The target is a putative endonuclease from Megasphaera.

Target sequence: MMYYTYMVLCADNTLYTGWTLDVKKRVTVHNNGMGAKYTRSRRPVQLVWCAAFSTRHDAMHWERLIKQWPRKKKEQLYKNCICRVEEQERV

Starting nanobody, numbered sequentially along the chain: EVQLVESGGGLVQPGGSLTLSCAASGFKVSDAGMAWYRQAPGKKRELVAFISSEGDAAYMDSVKGRFTISRDNAKNSVYLQMNSLRAEDTAVYYCAAKSRQSRLPSWGQGTLVTVSS

A model of the two together, with the target as the first chain:
């Protein structure tokens, strides 16, 4: 079972970081307004980065670290993106 | 054009050490965030270590204290020092980098690390 840390770009150009078991499903839930309070008023959101881990601990660990980073540092990570374009287009 | 070439993998015994290298061209490593990812057989790639352009490093919790990411701006290279290696560290290791202004192609070919008796 894989656990994911992810980052979305919101419509107001802010970033939101989370973790999930299913990135595509989670992005859909955000865009349906059923995700997080932060993203509800900032829809649509677009996946810009994710990484997979074998444990929930690692996914939560990276979420906690990245969430606290300044914008410039977050941008250095997601411009390092490993998500395939096809998967982003299907979200 | 951005290129990243990983090297330094090999077969090592448990408890051993290995240094991976990532030679970069087409951009300066000092201007970019740099990362190491690894992919074990049958698994997806996971983020192992990240170093910001300002030199701040972050690690996956299971490798913290055993692995060190660093860079050498004069050689335009990034390194992963791996100590106290375990069987679960067996994977193909990939270097990744991108500045705000560059396009990074998909991963290079990676370098294989096998930890076995």
């Amino acid at each position: 079972m894989m656990y994911y840390t992810y980052m979305v770009l919101c419509a107001d150009n802010t970033l939101y970081t989370g973790w999930t078991l299913d990135v595509k499903k989670r992005v859909t839930v955000h865009n349906n307004g059923m995700g997080a309070k932060y993203t509800r008023s900032r829809r649509p959101v677009q996946l810009v980065w994710c990484a997979a881990f074998s444990t929930r601990h690692d996914a939560m660990h990276w979420e906690r670290l990245i969430k606290q980073w300044p914008r410039k540092k977050k941008e250095q990570l997601y411009k390092n993106c490993i998500c395939r374009v096809e998967e982003q287009e299907r979200v | 054009e951005v290129q990243l070439v990983e090297s330094g993998g090999g077969l090592v015994q448990p408890g051993g050490s290995l240094t991976l290298s990532c030679a970069a061209s087409g951009f300066k490593v000092s201007d970019a965030g740099m990362a190491w990812y690894r992919q074990a057989p049958g698994k997806k790639r996971e983020l192992v270590a990240f170093i910001s352009s300002e030199g701040d490093a972050a690690y996956m919790d299971s490798v913290k204290g055993r692995f060190t990411i660093s860079r050498d701006n004069a050689k335009n290279s990034v390194y992963l020092q791996m100590n106290s290696l375990r069987a679960e560290d067996t994977a193909v290791y990939y270097c990744a980098a991108k500045s705000r202004q560059s396009r990074l192609p998909s991963w290079g070919q990676g370098t294989l690390v096998t930890v076995s008796s």

All structures and binding outcomes here are computed predictions, not experimental measurements.

## Round 1: G33A, A58S, S99D

In the starting binder, G33 (CDR1) grazes target Q76 and N80, A58 (CDR2) rests against target W62, and S99 (CDR3) brushes target K79. Together, G33A, A58S and S99D leave the predicted hold on the target about as it was.

A33 meets target Q76, S58 adds a hydrogen bond to target K73, and D99 has no lasting contact. These changes may be minor or may offset one another. The starting design remains the parent.

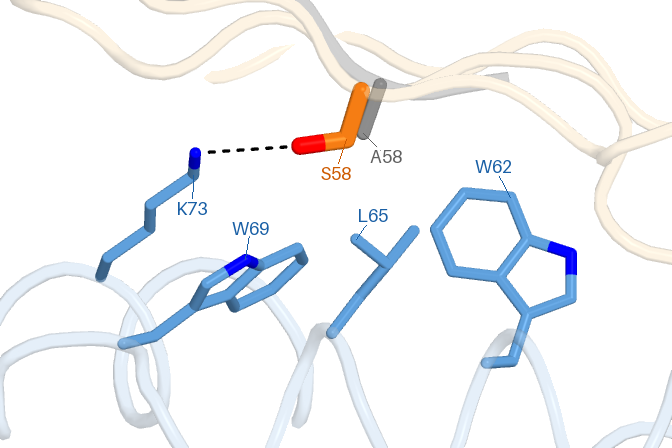
A58S with target W62, L65, W69 and K73, showing the old side chain in gray, the new one in orange and target residues in blue. Here and below, any dashes link polar atoms that lie close in one sampled model; only those that persist from model to model count as bonds in the text.

## Round 2: S52D

S52D places a carboxylate where a CDR2 serine lies against target K73. In terms of predicted binding, it is an improvement over the parent.

D52 keeps that contact and forms a salt bridge with the lysine, which probably accounts for the gain. Elsewhere, binder P105 meets target C81, while binder E54 loses its salt bridge to target K72. S52D is carried forward.

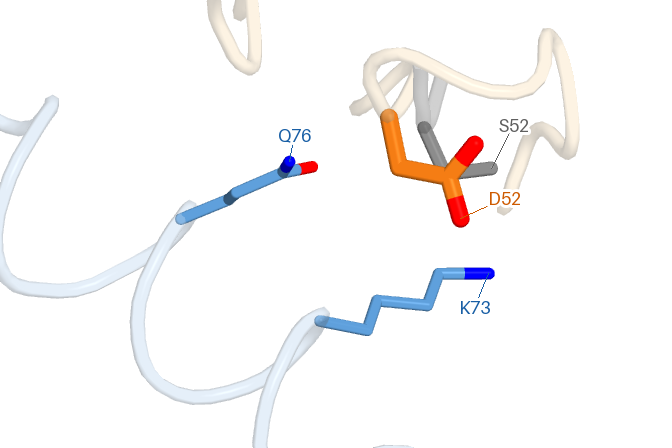
S52D with target K73 and Q76.

## Round 3: A58M, A97Y, L104K

Binder A58 contacts target W62; in CDR3, A97 grazes target N80 and L104 has no consistent partner. The combination of A58M, A97Y and L104K amounts to a predicted downgrade to binding.

M58 reaches target W62, W69 and K73, and Y97 lies against target N80. However, binder L47 loses its backbone hydrogen bond to target W62, and binder F50 loses contact with target K73. The added bulk may displace neighboring interactions, although no single mutation can be blamed. The parent is retained.

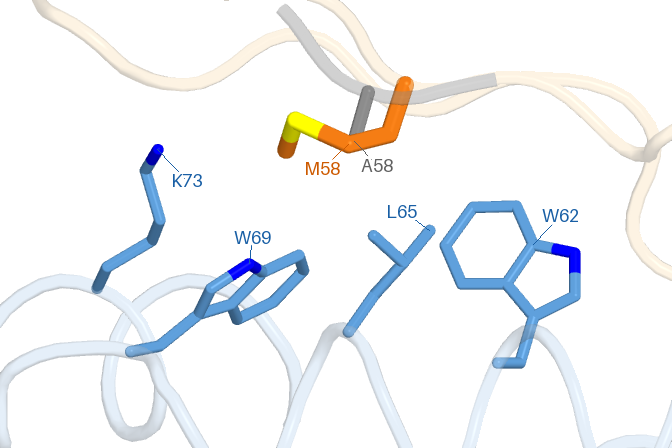
A58M with target W62, L65, W69 and K73.

## Round 4: A58L

A58L replaces the methyl group beside target W62 with a branched hydrophobic side chain. In short, binding is predicted to be far worse than the parent's.

The binder cannot be placed reliably on the target, so its contacts offer no explanation. Leucine may be too bulky for this site while offering nothing to the charge of target K73. The mutation is dropped.

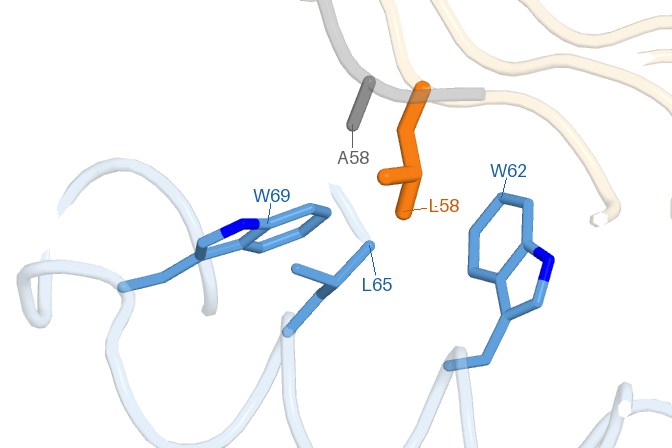
A58L with target W62, L65 and W69.

## Round 5: A58D

A58D introduces an acid at the same position against target W62. This mutation appears to help predicted binding relative to the parent.

Binder D58 contacts target W62, L65 and W69, hydrogen-bonds to W69 and forms a salt bridge with target K73, which binder D52 gives up. Binder E54 regains its bridge to target K72, and framework E46 gains hydrogen bonds to target S54. Aspartate branches much as leucine does, so its shorter reach and polar partners probably make the difference. A58D joins S52D in the parent.

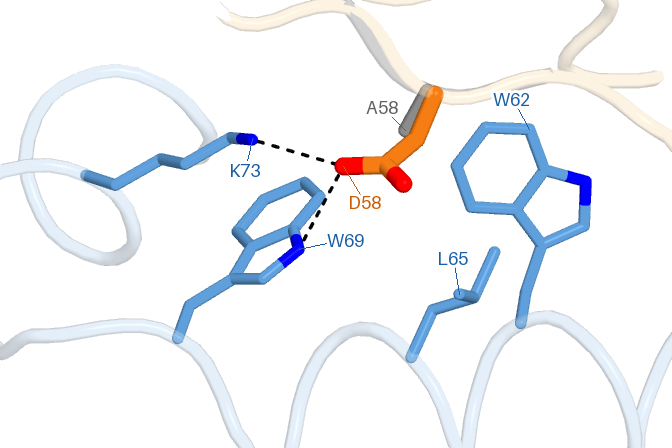
A58D with target W62, L65, W69 and K73.

## Round 6: K98R, L104G, P105G

In CDR3, K98 shares a backbone hydrogen bond with target N80, L104 brushes target R84, and P105 rests on target I82. K98R, L104G and P105G together leave the modelled hold tighter than the parent's.

R98 keeps the backbone bond and also packs against target N80, while both glycines only skim target I82. The arginine contact or a more flexible loop could contribute, but their effects are not separated. All three mutations are carried forward.

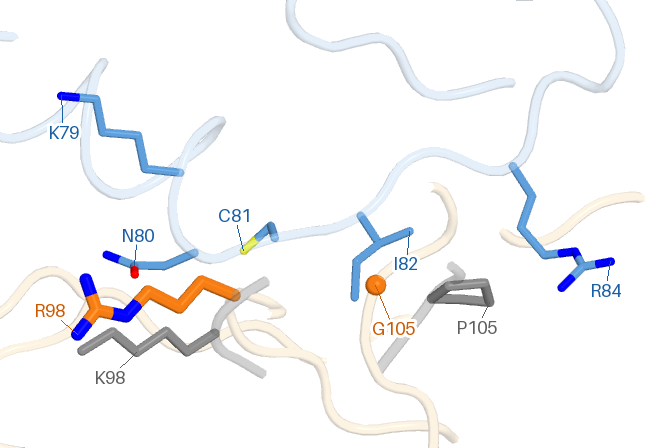
K98R and P105G with target K79, N80, C81, I82 and R84.

## Round 7: S53H

S53H enlarges a CDR2 serine that hydrogen-bonds to target Q76 through both backbone and side chain. For predicted binding, this is a step backward from the parent.

H53 preserves the bonding and adds packing against target K72 and Q76, so the contacts do not explain the loss. The serine stays.

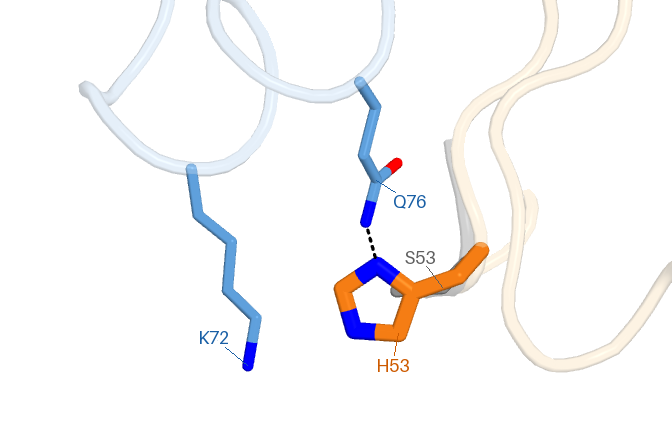
S53H with target K72 and Q76.

## Round 8: R103P

R103P alters a CDR3 residue with no persistent target contact. It can be regarded as neutral for predicted binding.

The proline also finds no steady partner, suggesting that this position contributes little to the interface. The parent is unchanged.

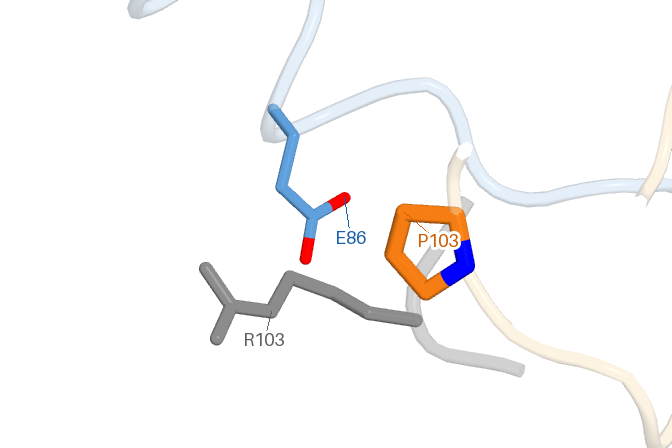
R103P with target E86, the old binder overlaid on the new pose.

## Round 9: G33N

G33N adds an amide side chain where the CDR1 glycine lightly touches target Q76 and N80. Put briefly, the prediction is worse binding than the parent's.

N33 lies against target Q76 and hydrogen-bonds to target N80, while binder E46 loses a hydrogen bond to target S54. Accommodating the side chain may shift the binder or strain the loop, outweighing the new bond. Glycine is retained.

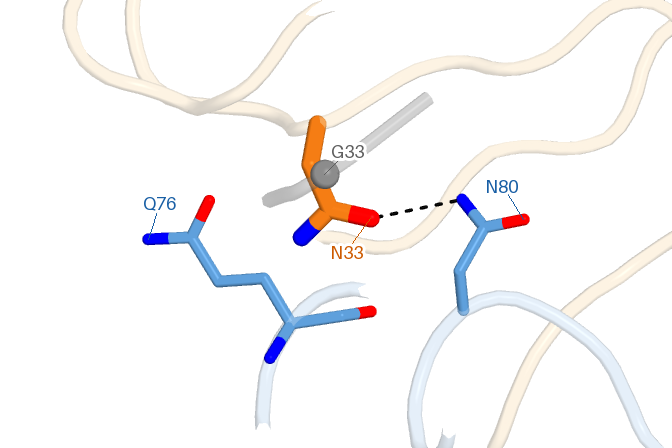
G33N with target Q76 and N80.

## Round 10: G33R

G33R puts a long, positive side chain at the same site beside target Q76 and N80. It appears to hurt predicted binding severely.

No dependable bound arrangement emerges, so the cause is uncertain. Crowding is plausible and would fit both the smaller penalty for asparagine and the apparent tolerance of alanine in round 1. The parent stands.

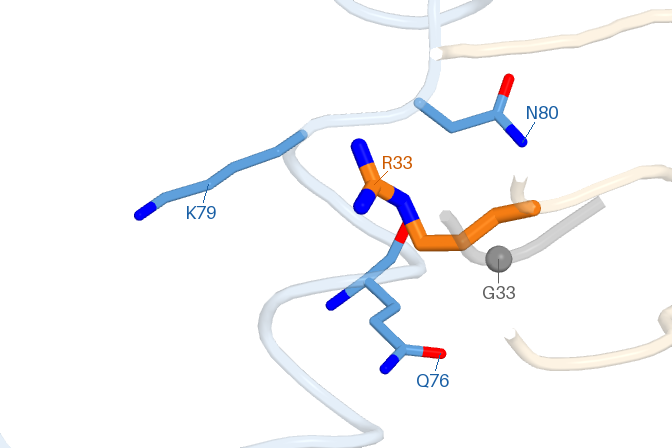
G33R with target Q76, K79 and N80.

## Round 11: D52R

D52R reverses the charge of a CDR2 residue lying against target K73. It leaves the predicted hold far looser than the parent's.

R52 contacts target W69, K73 and Q76 but brings its positive charge close to the lysine. Target K73 also loses its packing with binder F50, its hydrogen bond to the backbone of binder D56 and its salt bridge with binder D58. Repulsion probably disrupts this network, consistent with the benefit of aspartate over serine here. D52 is kept.

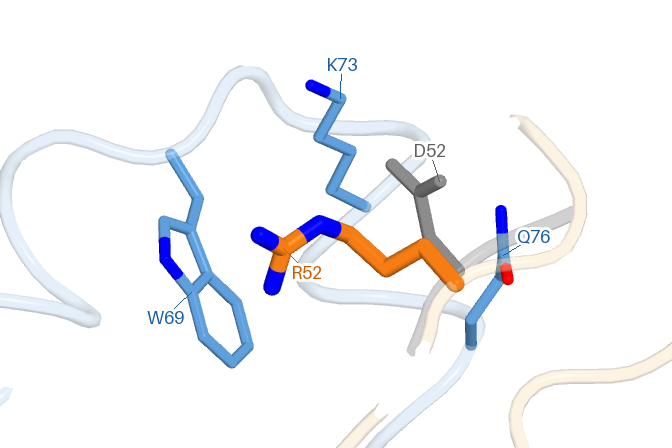
D52R with target W69, K73 and Q76.

## Round 12: S53T, D58S, R103P

Binder S53 hydrogen-bonds to target Q76, binder D58 engages target W62, L65, W69 and K73, and binder R103 has no regular partner. In terms of expected binding, S53T, D58S and R103P together are a step back.

T53 preserves the bonds to target Q76, and P103 grazes target I82. S58 loses the contact with target L65 and the hydrogen bond to W69, and exchanges the K73 salt bridge for a hydrogen bond. Loss of the carboxylate is a likely cause, though it is not isolated here. None of the mutations is kept.

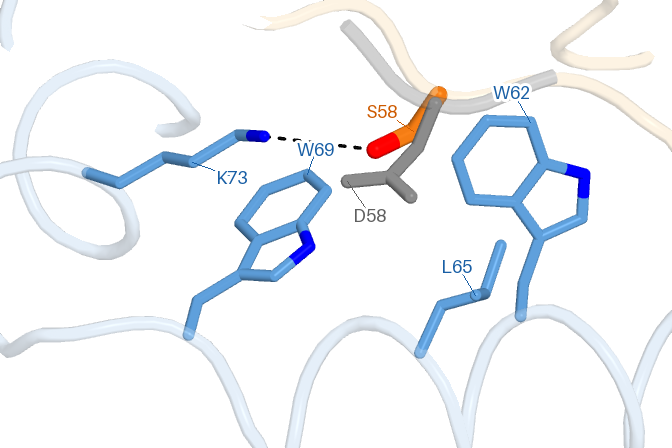
D58S with target W62, L65, W69 and K73.

## Round 13: K28S, G33P, D58S

In CDR1, K28 has no stable contact and G33 skims target Q76 and N80, while binder D58 bonds to target W69 and K73. The set K28S, G33P and D58S represents a downgrade to computed binding.

S28 remains unengaged, P33 meets target Q76, and S58 retains only the contact with target W62. Binder D52 takes over the salt bridge to target K73, apparently without compensating. Both the missing acid and proline's backbone constraint may contribute. The parent is retained.

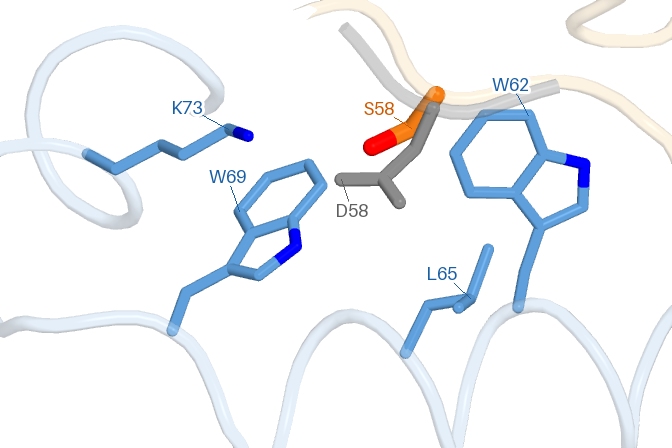
D58S with target W62, L65, W69 and K73.

## Round 14: R98T

R98T shortens the CDR3 residue that packs against target N80 and pairs with its backbone. In brief, binding is predicted to stay about the same.

T98 instead hydrogen-bonds to the backbone of target Q76 and contacts Q76 and C81, while binder E46 loses its bonds to target S54. The exchanges may balance, suggesting that arginine is not essential here. The parent keeps R98.

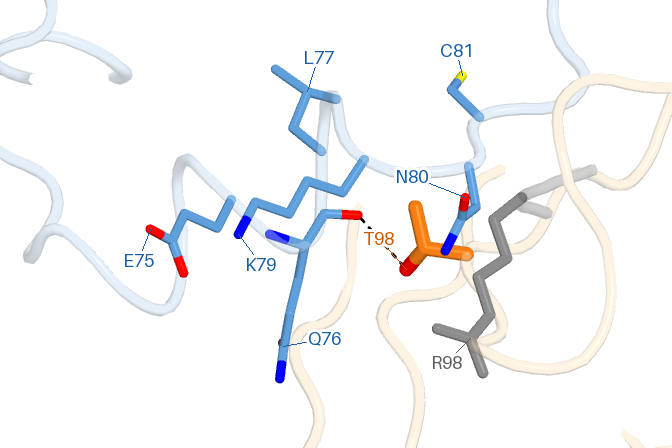
R98T with target Q76, N80, C81 and their neighbors.

## Round 15: G33S, E54D, A57P

Binder G33 grazes target Q76 and N80; in CDR2, E54 forms a salt bridge with target K72 and A57 brushes target K73. Jointly, G33S, E54D and A57P seem to hurt predicted binding.

S33 hydrogen-bonds to target N80 and the Q76 backbone, D54 keeps the salt bridge, and P57 has no lasting contact. In the framework, K44 loses contact with target M2 and E46 loses a bond to target S54. A shift in the binder's seating is possible, but cannot be assigned to one mutation. All three are dropped.

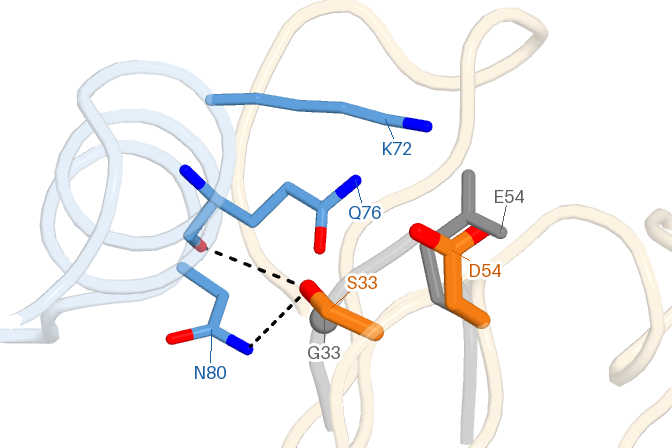
G33S and E54D with target K72, Q76 and N80.

## Round 16: A32S, F50V, R103Q

Binder A32 (CDR1) skims target Q76 and N80, F50 (CDR2) spans target W69, K73, Q76, L77 and C81, and binder R103 is unengaged. A32S, F50V and R103Q leave the modelled hold looser than the parent's.

S32 and Q103 change little at the interface. V50 touches only target W62 and W69, and binder E46 loses its bonds to target S54. Removal of the broad aromatic surface is the most plausible cause, although F50V is not tested alone. The parent stands.

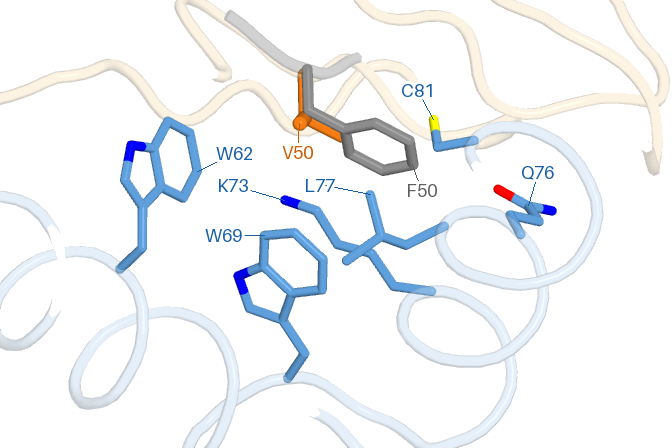
F50V with target W62, W69, K73, Q76, L77 and C81.

## Round 17: Y59R

Y59R changes a CDR2 residue whose backbone hydrogen-bonds to target H61. For predicted binding, it is neither a gain nor a loss relative to the parent.

R59 keeps this bond, which does not involve the side chain and probably explains the tolerance. Binder S62 gains hydrogen bonds to target D58, while binder E46 loses those to target S54. The mutation is not adopted.

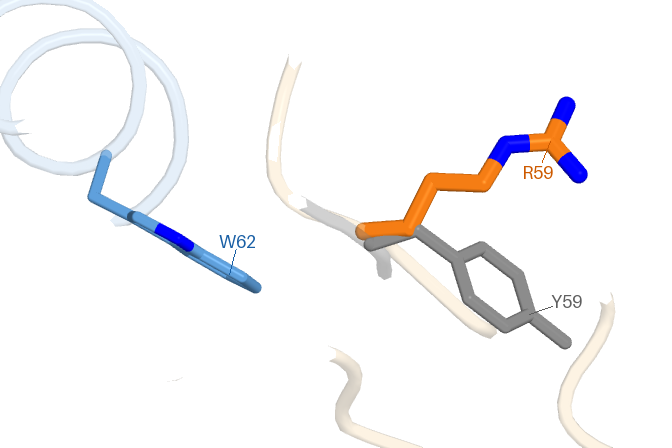
Y59R with target W62.

## Final design and target preferences

The best design is the parent established in round 6, carrying S52D, A58D, K98R, L104G and P105G. It is predicted to bind far better than the starting nanobody, and its interface is modelled with confidence.

Final sequence: EVQLVESGGGLVQPGGSLTLSCAASGFKVSDAGMAWYRQAPGKKRELVAFIDSEGDADYMDSVKGRFTISRDNAKNSVYLQMNSLRAEDTAVYYCAARSRQSRGGSWGQGTLVTVSS

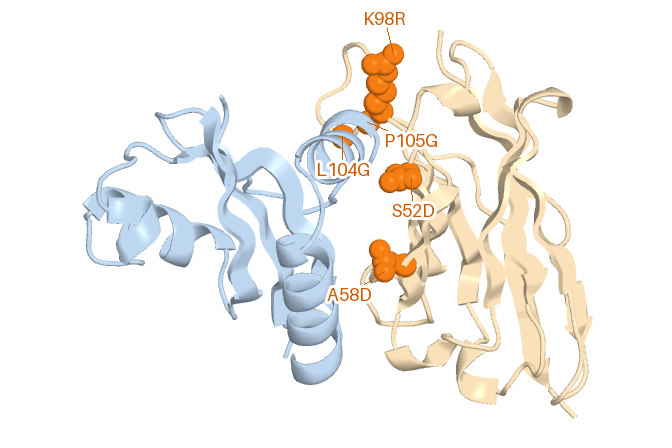
The final complex, with the target in pale blue, the binder in pale orange and side chains that differ from the start as orange spheres.

The predictions favor an acidic CDR2 facing target K72 and K73. Aspartate at binder position 58 fits against target W62 and L65 while bonding to W69 and K73. Binder D52 lies against the same lysine, and E54 pairs with target K72. Alongside these acids, the preferred residues are serine at 53, bonding to target Q76, and probably a large aromatic at 50.

The unmutated framework supplies further contacts: K44 with target Y4, E46 with target F53 and S54, L47 with target W49, F53 and W62, and D61 with target H57 and H61. CDR3 holds target N80 through the backbone of residues 97 and 98, and R98, G104 and G105 are favored as a group. Binder positions 59, 98 and 103 tolerate the single mutations tried.

The predictions argue against positive charge at binder position 52, bulky hydrophobic residues at 58, histidine at 53, and asparagine or arginine in place of G33. Additional contacts alone do not ensure better predicted binding; the clearest gains come from short acidic side chains matched to target K73.